Side-chain preferences of a nanobody modelled against a bAvd-like domain-containing protein

A tryptophan stood out on the helical surface of the target, a bAvd-like domain-containing protein, its broad indole ring set among hydrophobic and charged neighbours. Variants of a nanobody (VHH) directed at this site were each compared with the parent, the best design up to that point. All structures and binding outcomes described here were predictions, with no measurements behind them.

Target sequence: MALHTELEIHGTAEELLGLALDLVRNIPRDLKQVVGSKIRDECLQVLVLIGRANMAREKLPHLNLLLESVWVLNYLLRVLTNKGLISKGQHAKAMKLTASVGRQANAWKKSAIATAPVA

Starting nanobody: DVQLVESGGGLVQPGGSLRLSCAASGFTFSEYIMSWFRQAPGKEREFIGAIFPDDDFTYYADSEKGRFTISRDNSKNTLYLQMNSLRPEDTAVYYCAAGKSFRFLYPSSYDYWGQGTLVTVSS

Co-folded model of the target and the binder:
């Protein structure tokens, strides 16, 4: 079993966290507490869930929560763009990363279903 | 006092359609994630879909993709579920729920629940 830090999805999620921290830095202080902190927390949760899925015997609960967090991130990014707090270019850049994490998590989910113990 | 009251349930034939309503009061409806769940006899509550604040962004469970549509009217504080192509396995009590947690797939994350409306799909 590879360490989760060696997984391609982990590297993508780290890049997403880095971008998200950059985006949050420039948001007005009052909105940073409401929306910015939630974006950061969801990105950190994605990283945690990758590690948990890597170590767990039953991977699906962690992968389902991971995909939920990706969807929430897409929602929050759209809110920022609609309020003019990030540019369309910044939004597109972030969405490339969330889409990549989502595709990799879905592929991992399919693999985990194929190898799950038969009840 | 917070209330969520579902209505529109009833008996419908397979292949039919039904529209459920959830009237909300006692909270700022437009600021909540609103969701539909269902519970068939002897089963756990099953997530159907959610609608988010600000831009009516919706999420549907994979099993319901394409058959069900969630909408809301903030001026009437009302959540809707349009169900098409109904099957006998859709027979359940349907619940609306309201919450602010981003763990929106899980019933334990919701603050308020309706009492439910029964939908029976049978010949």

Residues were numbered sequentially along each chain, not by an antibody scheme. In the starting model, the binder's CDR2 loop gathered Phe52, Phe57 and Tyr59 around target Trp71, while CDR3 laid residues 102 to 106 across the surface surrounding target Glu68 and Val72.

1. Y59L was predicted to be highly damaging. In the parent, Tyr59 of CDR2 rested against target Trp71, whereas the leucine variant could not be placed reliably on the target. A shorter, nonaromatic side chain probably made a poor partner for the indole.

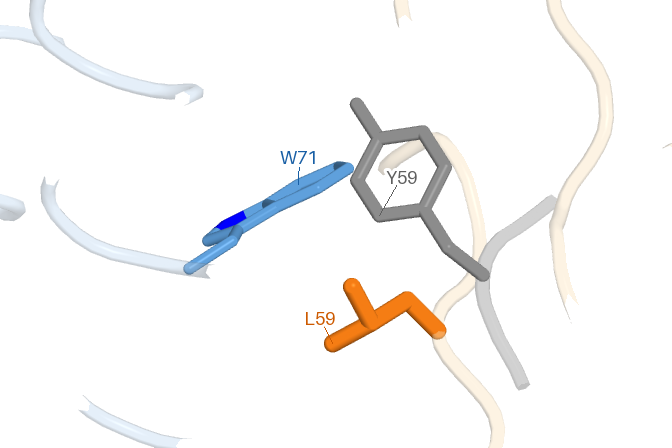
Y59L beside target Trp71, with the old side chain in gray, the new one in orange and the target residue in blue. In every panel, a dashed line is a polar contact in that particular model; the text goes by what most predictions agree on, which may be fewer bonds.

2. F57I was predicted to be advantageous, and this design became the parent. Isoleucine kept the phenylalanine's contacts with target Trp71, Tyr75 and Arg78, and elsewhere in CDR2, Asp54 gained contact with target Val79. The smaller hydrophobic side chain may have let the loop settle more closely while covering the same patch.

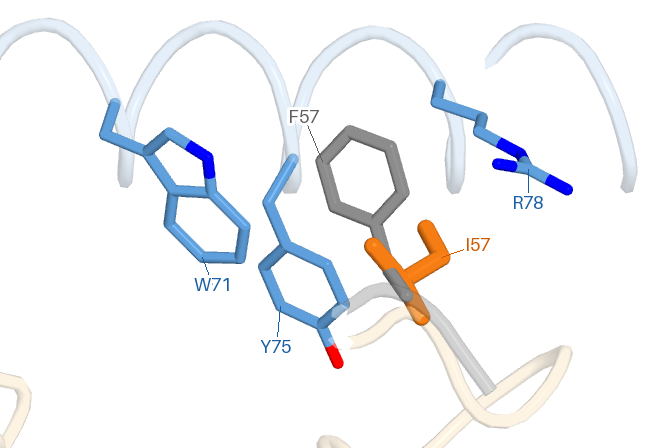
F57I with target Trp71, Tyr75 and Arg78.

3. Y59L, repeated on the new parent, was again expected to give a much weaker binder. Tyr59 had still leaned on target Trp71, and no dependable complex emerged without it. The apparent need for its ring thus survived the change at binder position 57.

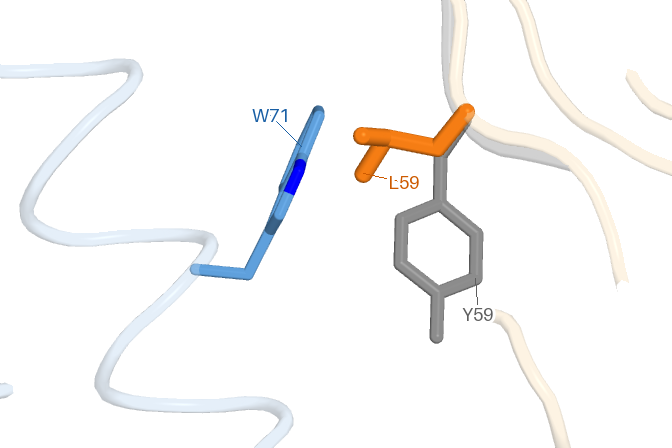
Y59L overlaid on the earlier design's pose, with target Trp71.

4. P53V was predicted to be very harmful. The backbone of this CDR2 proline had formed a hydrogen bond with target Tyr75, but the variant's binding geometry was uncertain. Because valine offers the same backbone carbonyl, the likelier loss was the proline ring's restraint on loop shape.

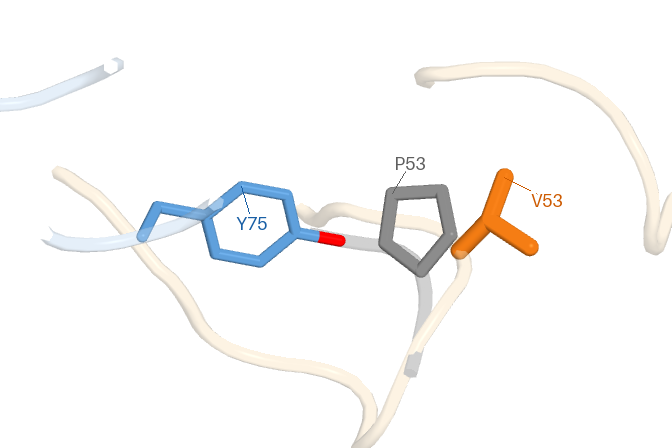
P53V near target Tyr75.

5. E31T, in CDR1, was expected to yield a weaker binder. Neither glutamate nor threonine touched the target consistently, so the contacts did not explain the result.

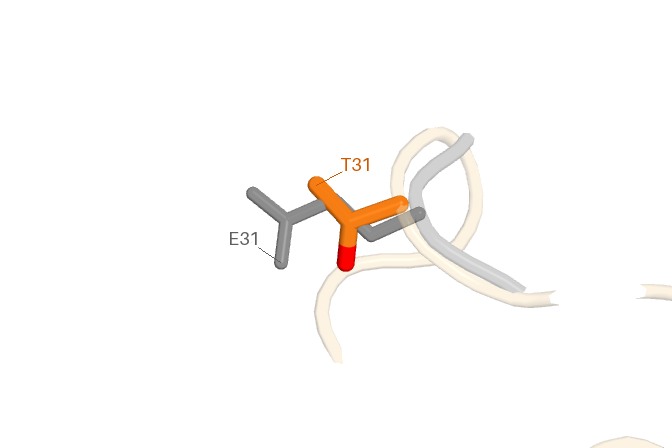
E31T, with no target residue close enough to be drawn.

6. F104I was predicted to be severely damaging. Phe104 of CDR3 had lain against target Glu68, Trp71 and Val72, with its backbone hydrogen-bonded to Glu68, and its replacement left no credible bound arrangement. The exchange that had suited position 57 failed here, perhaps because only a broad ring could span these residues.

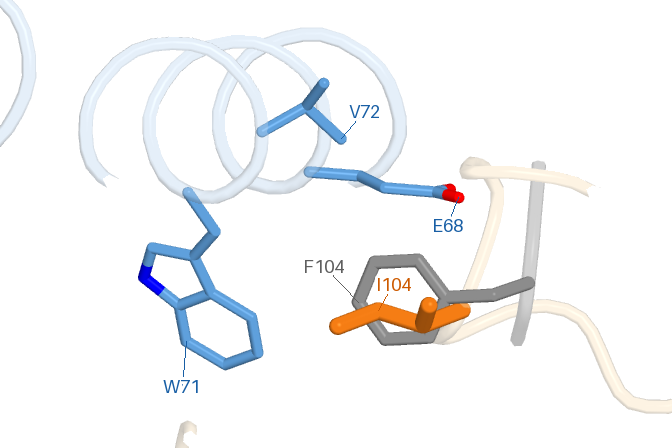
F104I with target Glu68, Trp71 and Val72.

7. With R103Q, a far weaker binder was expected. Arg103 of CDR3 had formed salt bridges with target Glu42 and Glu68, and the variant lacked a well-defined position on the target. Glutamine can donate hydrogen bonds but has no positive charge, which this acidic patch probably required.

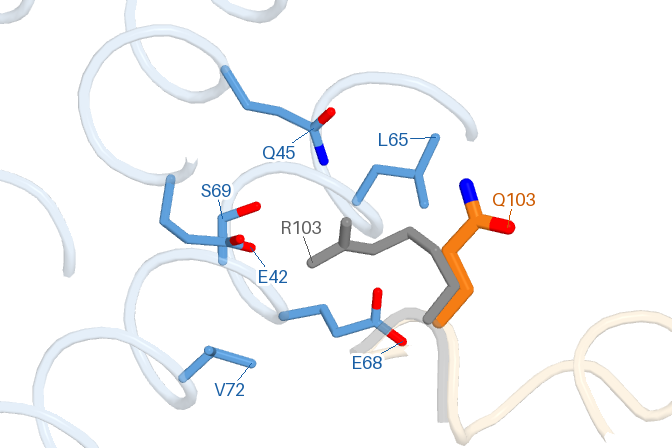
R103Q overlaid on the earlier design's pose, with target Glu42, Gln45, Leu65, Glu68, Ser69 and Val72.

8. Y106I was predicted to be strongly harmful. Tyr106 of CDR3 had touched target Leu65, whereas isoleucine found no lasting partner, and binder Asp54 also lost its contact with target Val79. That change in another loop suggested a shift in how the nanobody sat.

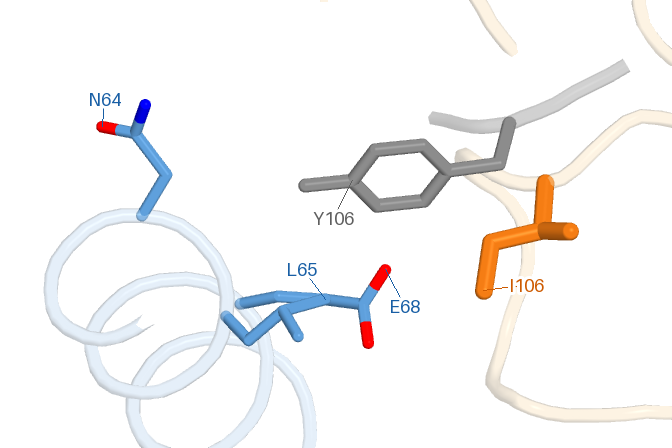
Y106I with target Asn64, Leu65 and Glu68.

9. R103I was predicted to be very damaging. Without the arginine's salt bridges to target Glu42 and Glu68, the complex could not be modelled with confidence. A hydrophobic side chain presumably offered these carboxylates nothing in return for displacing their water.

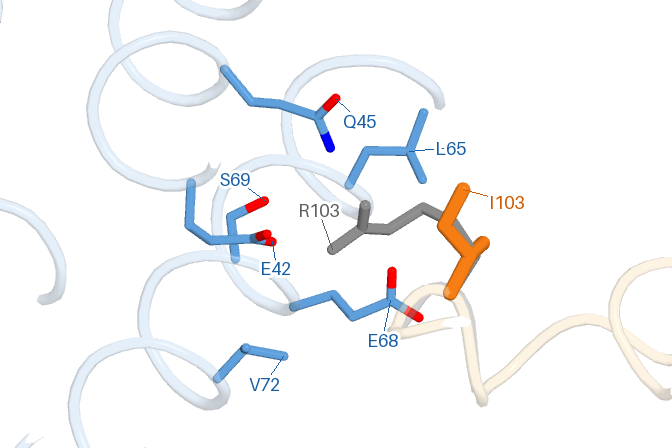
R103I superimposed on the earlier design's pose, with target Glu42, Gln45, Leu65, Glu68, Ser69 and Val72.

10. The L105R design was expected to be a much weaker binder. Leu105 had rested against target Glu68 and hydrogen-bonded to it through the backbone. Arginine kept the packing but exchanged that bond for a salt bridge. Meanwhile, binder Arg103 lost its own bridge to Glu68, and binder Phe104 lost both its backbone bond to Glu68 and its contact with target Val72. The new charge appeared to compete for a glutamate that was already well engaged.

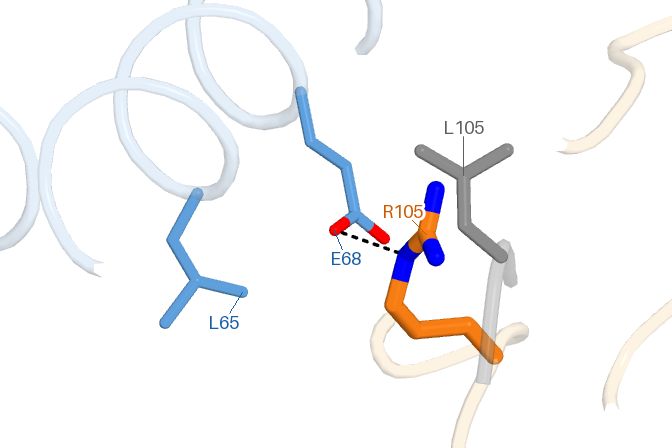
L105R with target Leu65 and Glu68.

11. R103G was predicted to be highly harmful. Glycine removed the side chain that had paired with target Glu42 and Glu68, and no trustworthy binding mode remained. Added flexibility in CDR3 may have compounded the loss of charge.

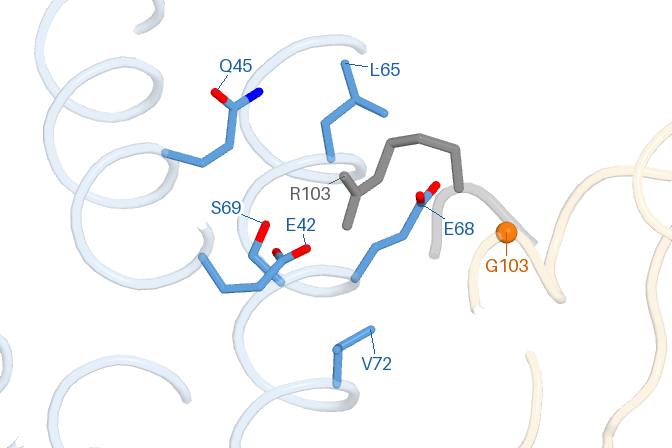
R103G with target Glu42, Gln45, Leu65, Glu68, Ser69 and Val72.

12. For L105D, the predicted effect was severely damaging. Leucine had supplied packing and a backbone hydrogen bond to target Glu68, whereas the aspartate variant had no reliable placement. Repulsion between carboxylates was plausible, although the failure of both charges pointed to a broader preference for a neutral side chain.

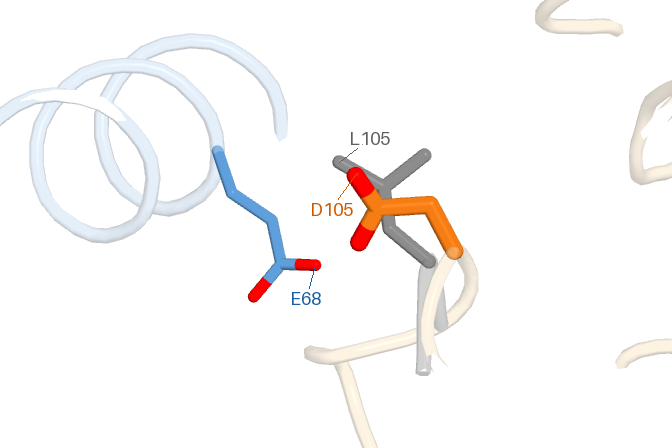
L105D overlaid on the earlier design's pose, with target Glu68.

13. Y106S was predicted to be highly advantageous and was carried forward with F57I in the new parent. The tyrosine's contact with target Leu65 disappeared, and serine made no persistent contact of its own, so direct interactions did not account for the gain. Since isoleucine had lost the same contact and fared badly, a small polar residue may simply have suited the loop better than either larger one.

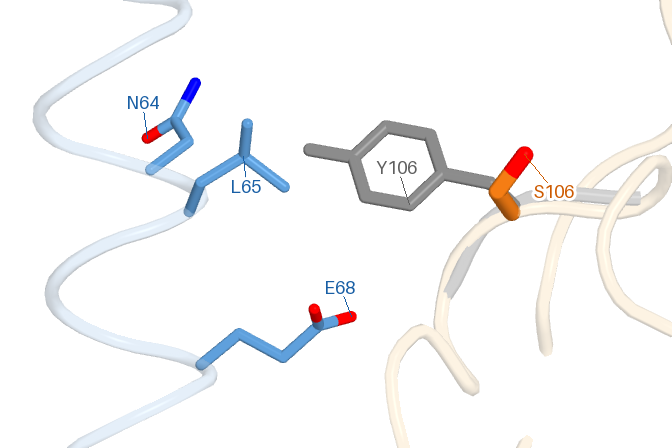
Y106S with target Asn64, Leu65 and Glu68.

14. D55G was predicted to be harmless but brought no advantage and was not retained. Asp55 of CDR2, paired with target Arg78 in the starting model, was hydrogen-bonded to target Asn82 in the current parent. Glycine made no stable contact, which suggested that this bond contributed little overall.

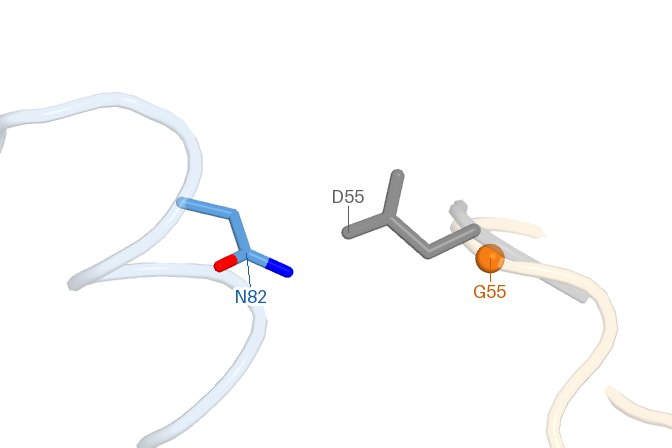
D55G beside target Asn82.

15. A far weaker binder was expected from R103H. In this parent, Arg103 formed a hydrogen bond with target Ser69 as well as bridging Glu42 and Glu68, but histidine gave no convincing complex. Shorter and mostly uncharged at neutral pH, it probably supplied neither the reach nor the charge.

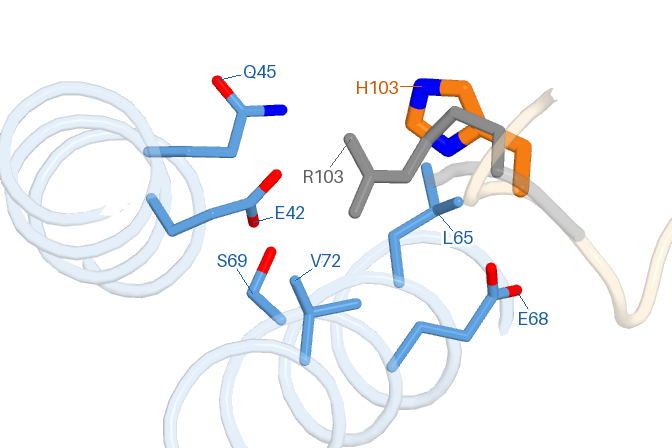
R103H with target Glu42, Gln45, Leu65, Glu68, Ser69 and Val72.

16. R103N was also predicted to be very harmful. The arginine's network with target Glu42, Glu68 and Ser69 gave way to an uncertain pose. As with glutamine, polarity alone seemed insufficient.

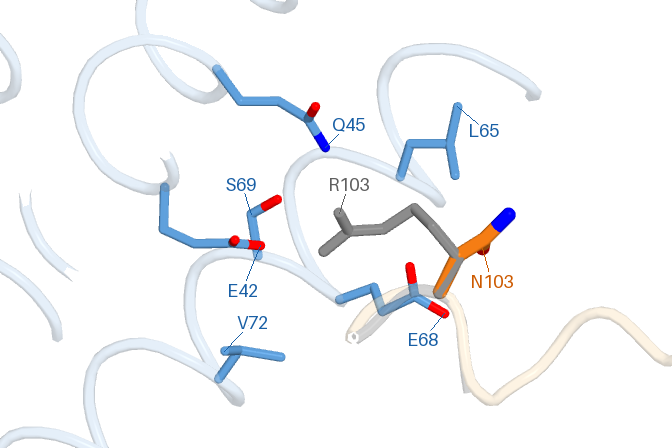
R103N superimposed on the earlier design's pose, with target Glu42, Gln45, Leu65, Glu68, Ser69 and Val72.

17. P53G was predicted to be strongly damaging. By now Pro53 only grazed target Tyr75, as did glycine. However, binder Asp54 lost its contact with target Val79 and its salt bridge to target Lys83, and binder Asp55 lost its bond to target Asn82. A new contact between binder Phe102 and Tyr75 did not compensate. Together with P53V, this suggested that proline served mainly to hold CDR2 in shape.

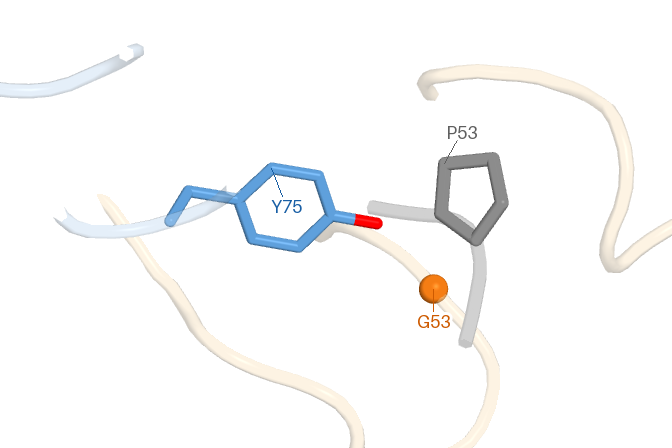
P53G near target Tyr75.

18. T58F was predicted to be harmful. Both residues at this CDR2 position made only glancing contact with target Trp71, but the salt bridge between binder Asp54 and target Lys83 was lost. The bulky ring may have disturbed the loop without adding useful packing.

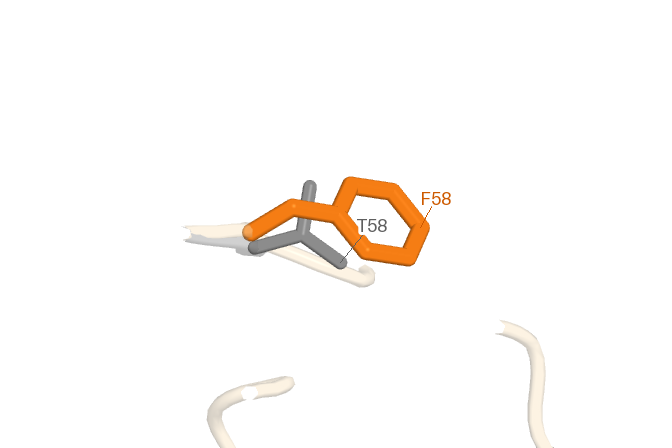
T58F, with no target residue near enough to be shown.

The best design overall was design 13, which carried the mutations F57I/Y106S and was expected to be a much stronger binder than the starting nanobody. Its interface was modelled with confidence.

Final nanobody: DVQLVESGGGLVQPGGSLRLSCAASGFTFSEYIMSWFRQAPGKEREFIGAIFPDDDITYYADSEKGRFTISRDNSKNTLYLQMNSLRPEDTAVYYCAAGKSFRFLSPSSYDYWGQGTLVTVSS

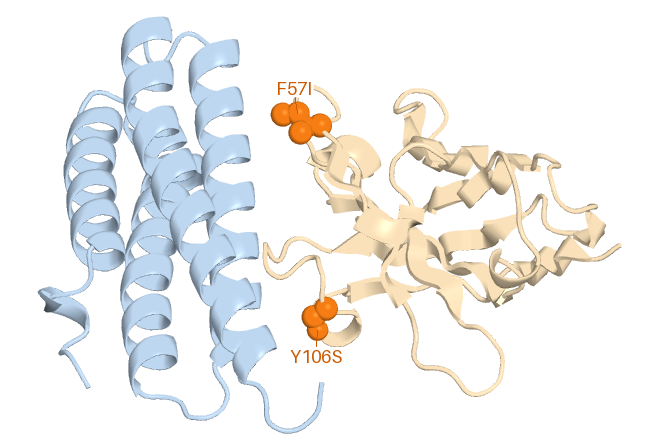
The whole final complex, with the target in pale blue, the binder in pale orange and the side chains changed by F57I/Y106S as orange spheres.

Taken together, the predictions favored a binder that enclosed target Trp71 and satisfied the neighbouring acidic patch. Around the tryptophan, they preferred aromatic rings at binder positions 59 and 104, but the more compact isoleucine at 57. At target Glu42 and Glu68, they called for the long, positively charged Arg103, which no tested replacement approached, and a neutral Leu105, with the backbones of 104 and 105 bonded to Glu68. Binder Phe52 and Phe102 added packing, although neither was varied.

Around this core, the predictions favored proline at binder position 53, a small polar serine at 106, and keeping Glu31 and Thr58, while Asp55 appeared dispensable. They argued against aliphatic replacements at 59 or 104, loss of the charge at 103, either charge at 105, and bulky side chains at 58 or 106.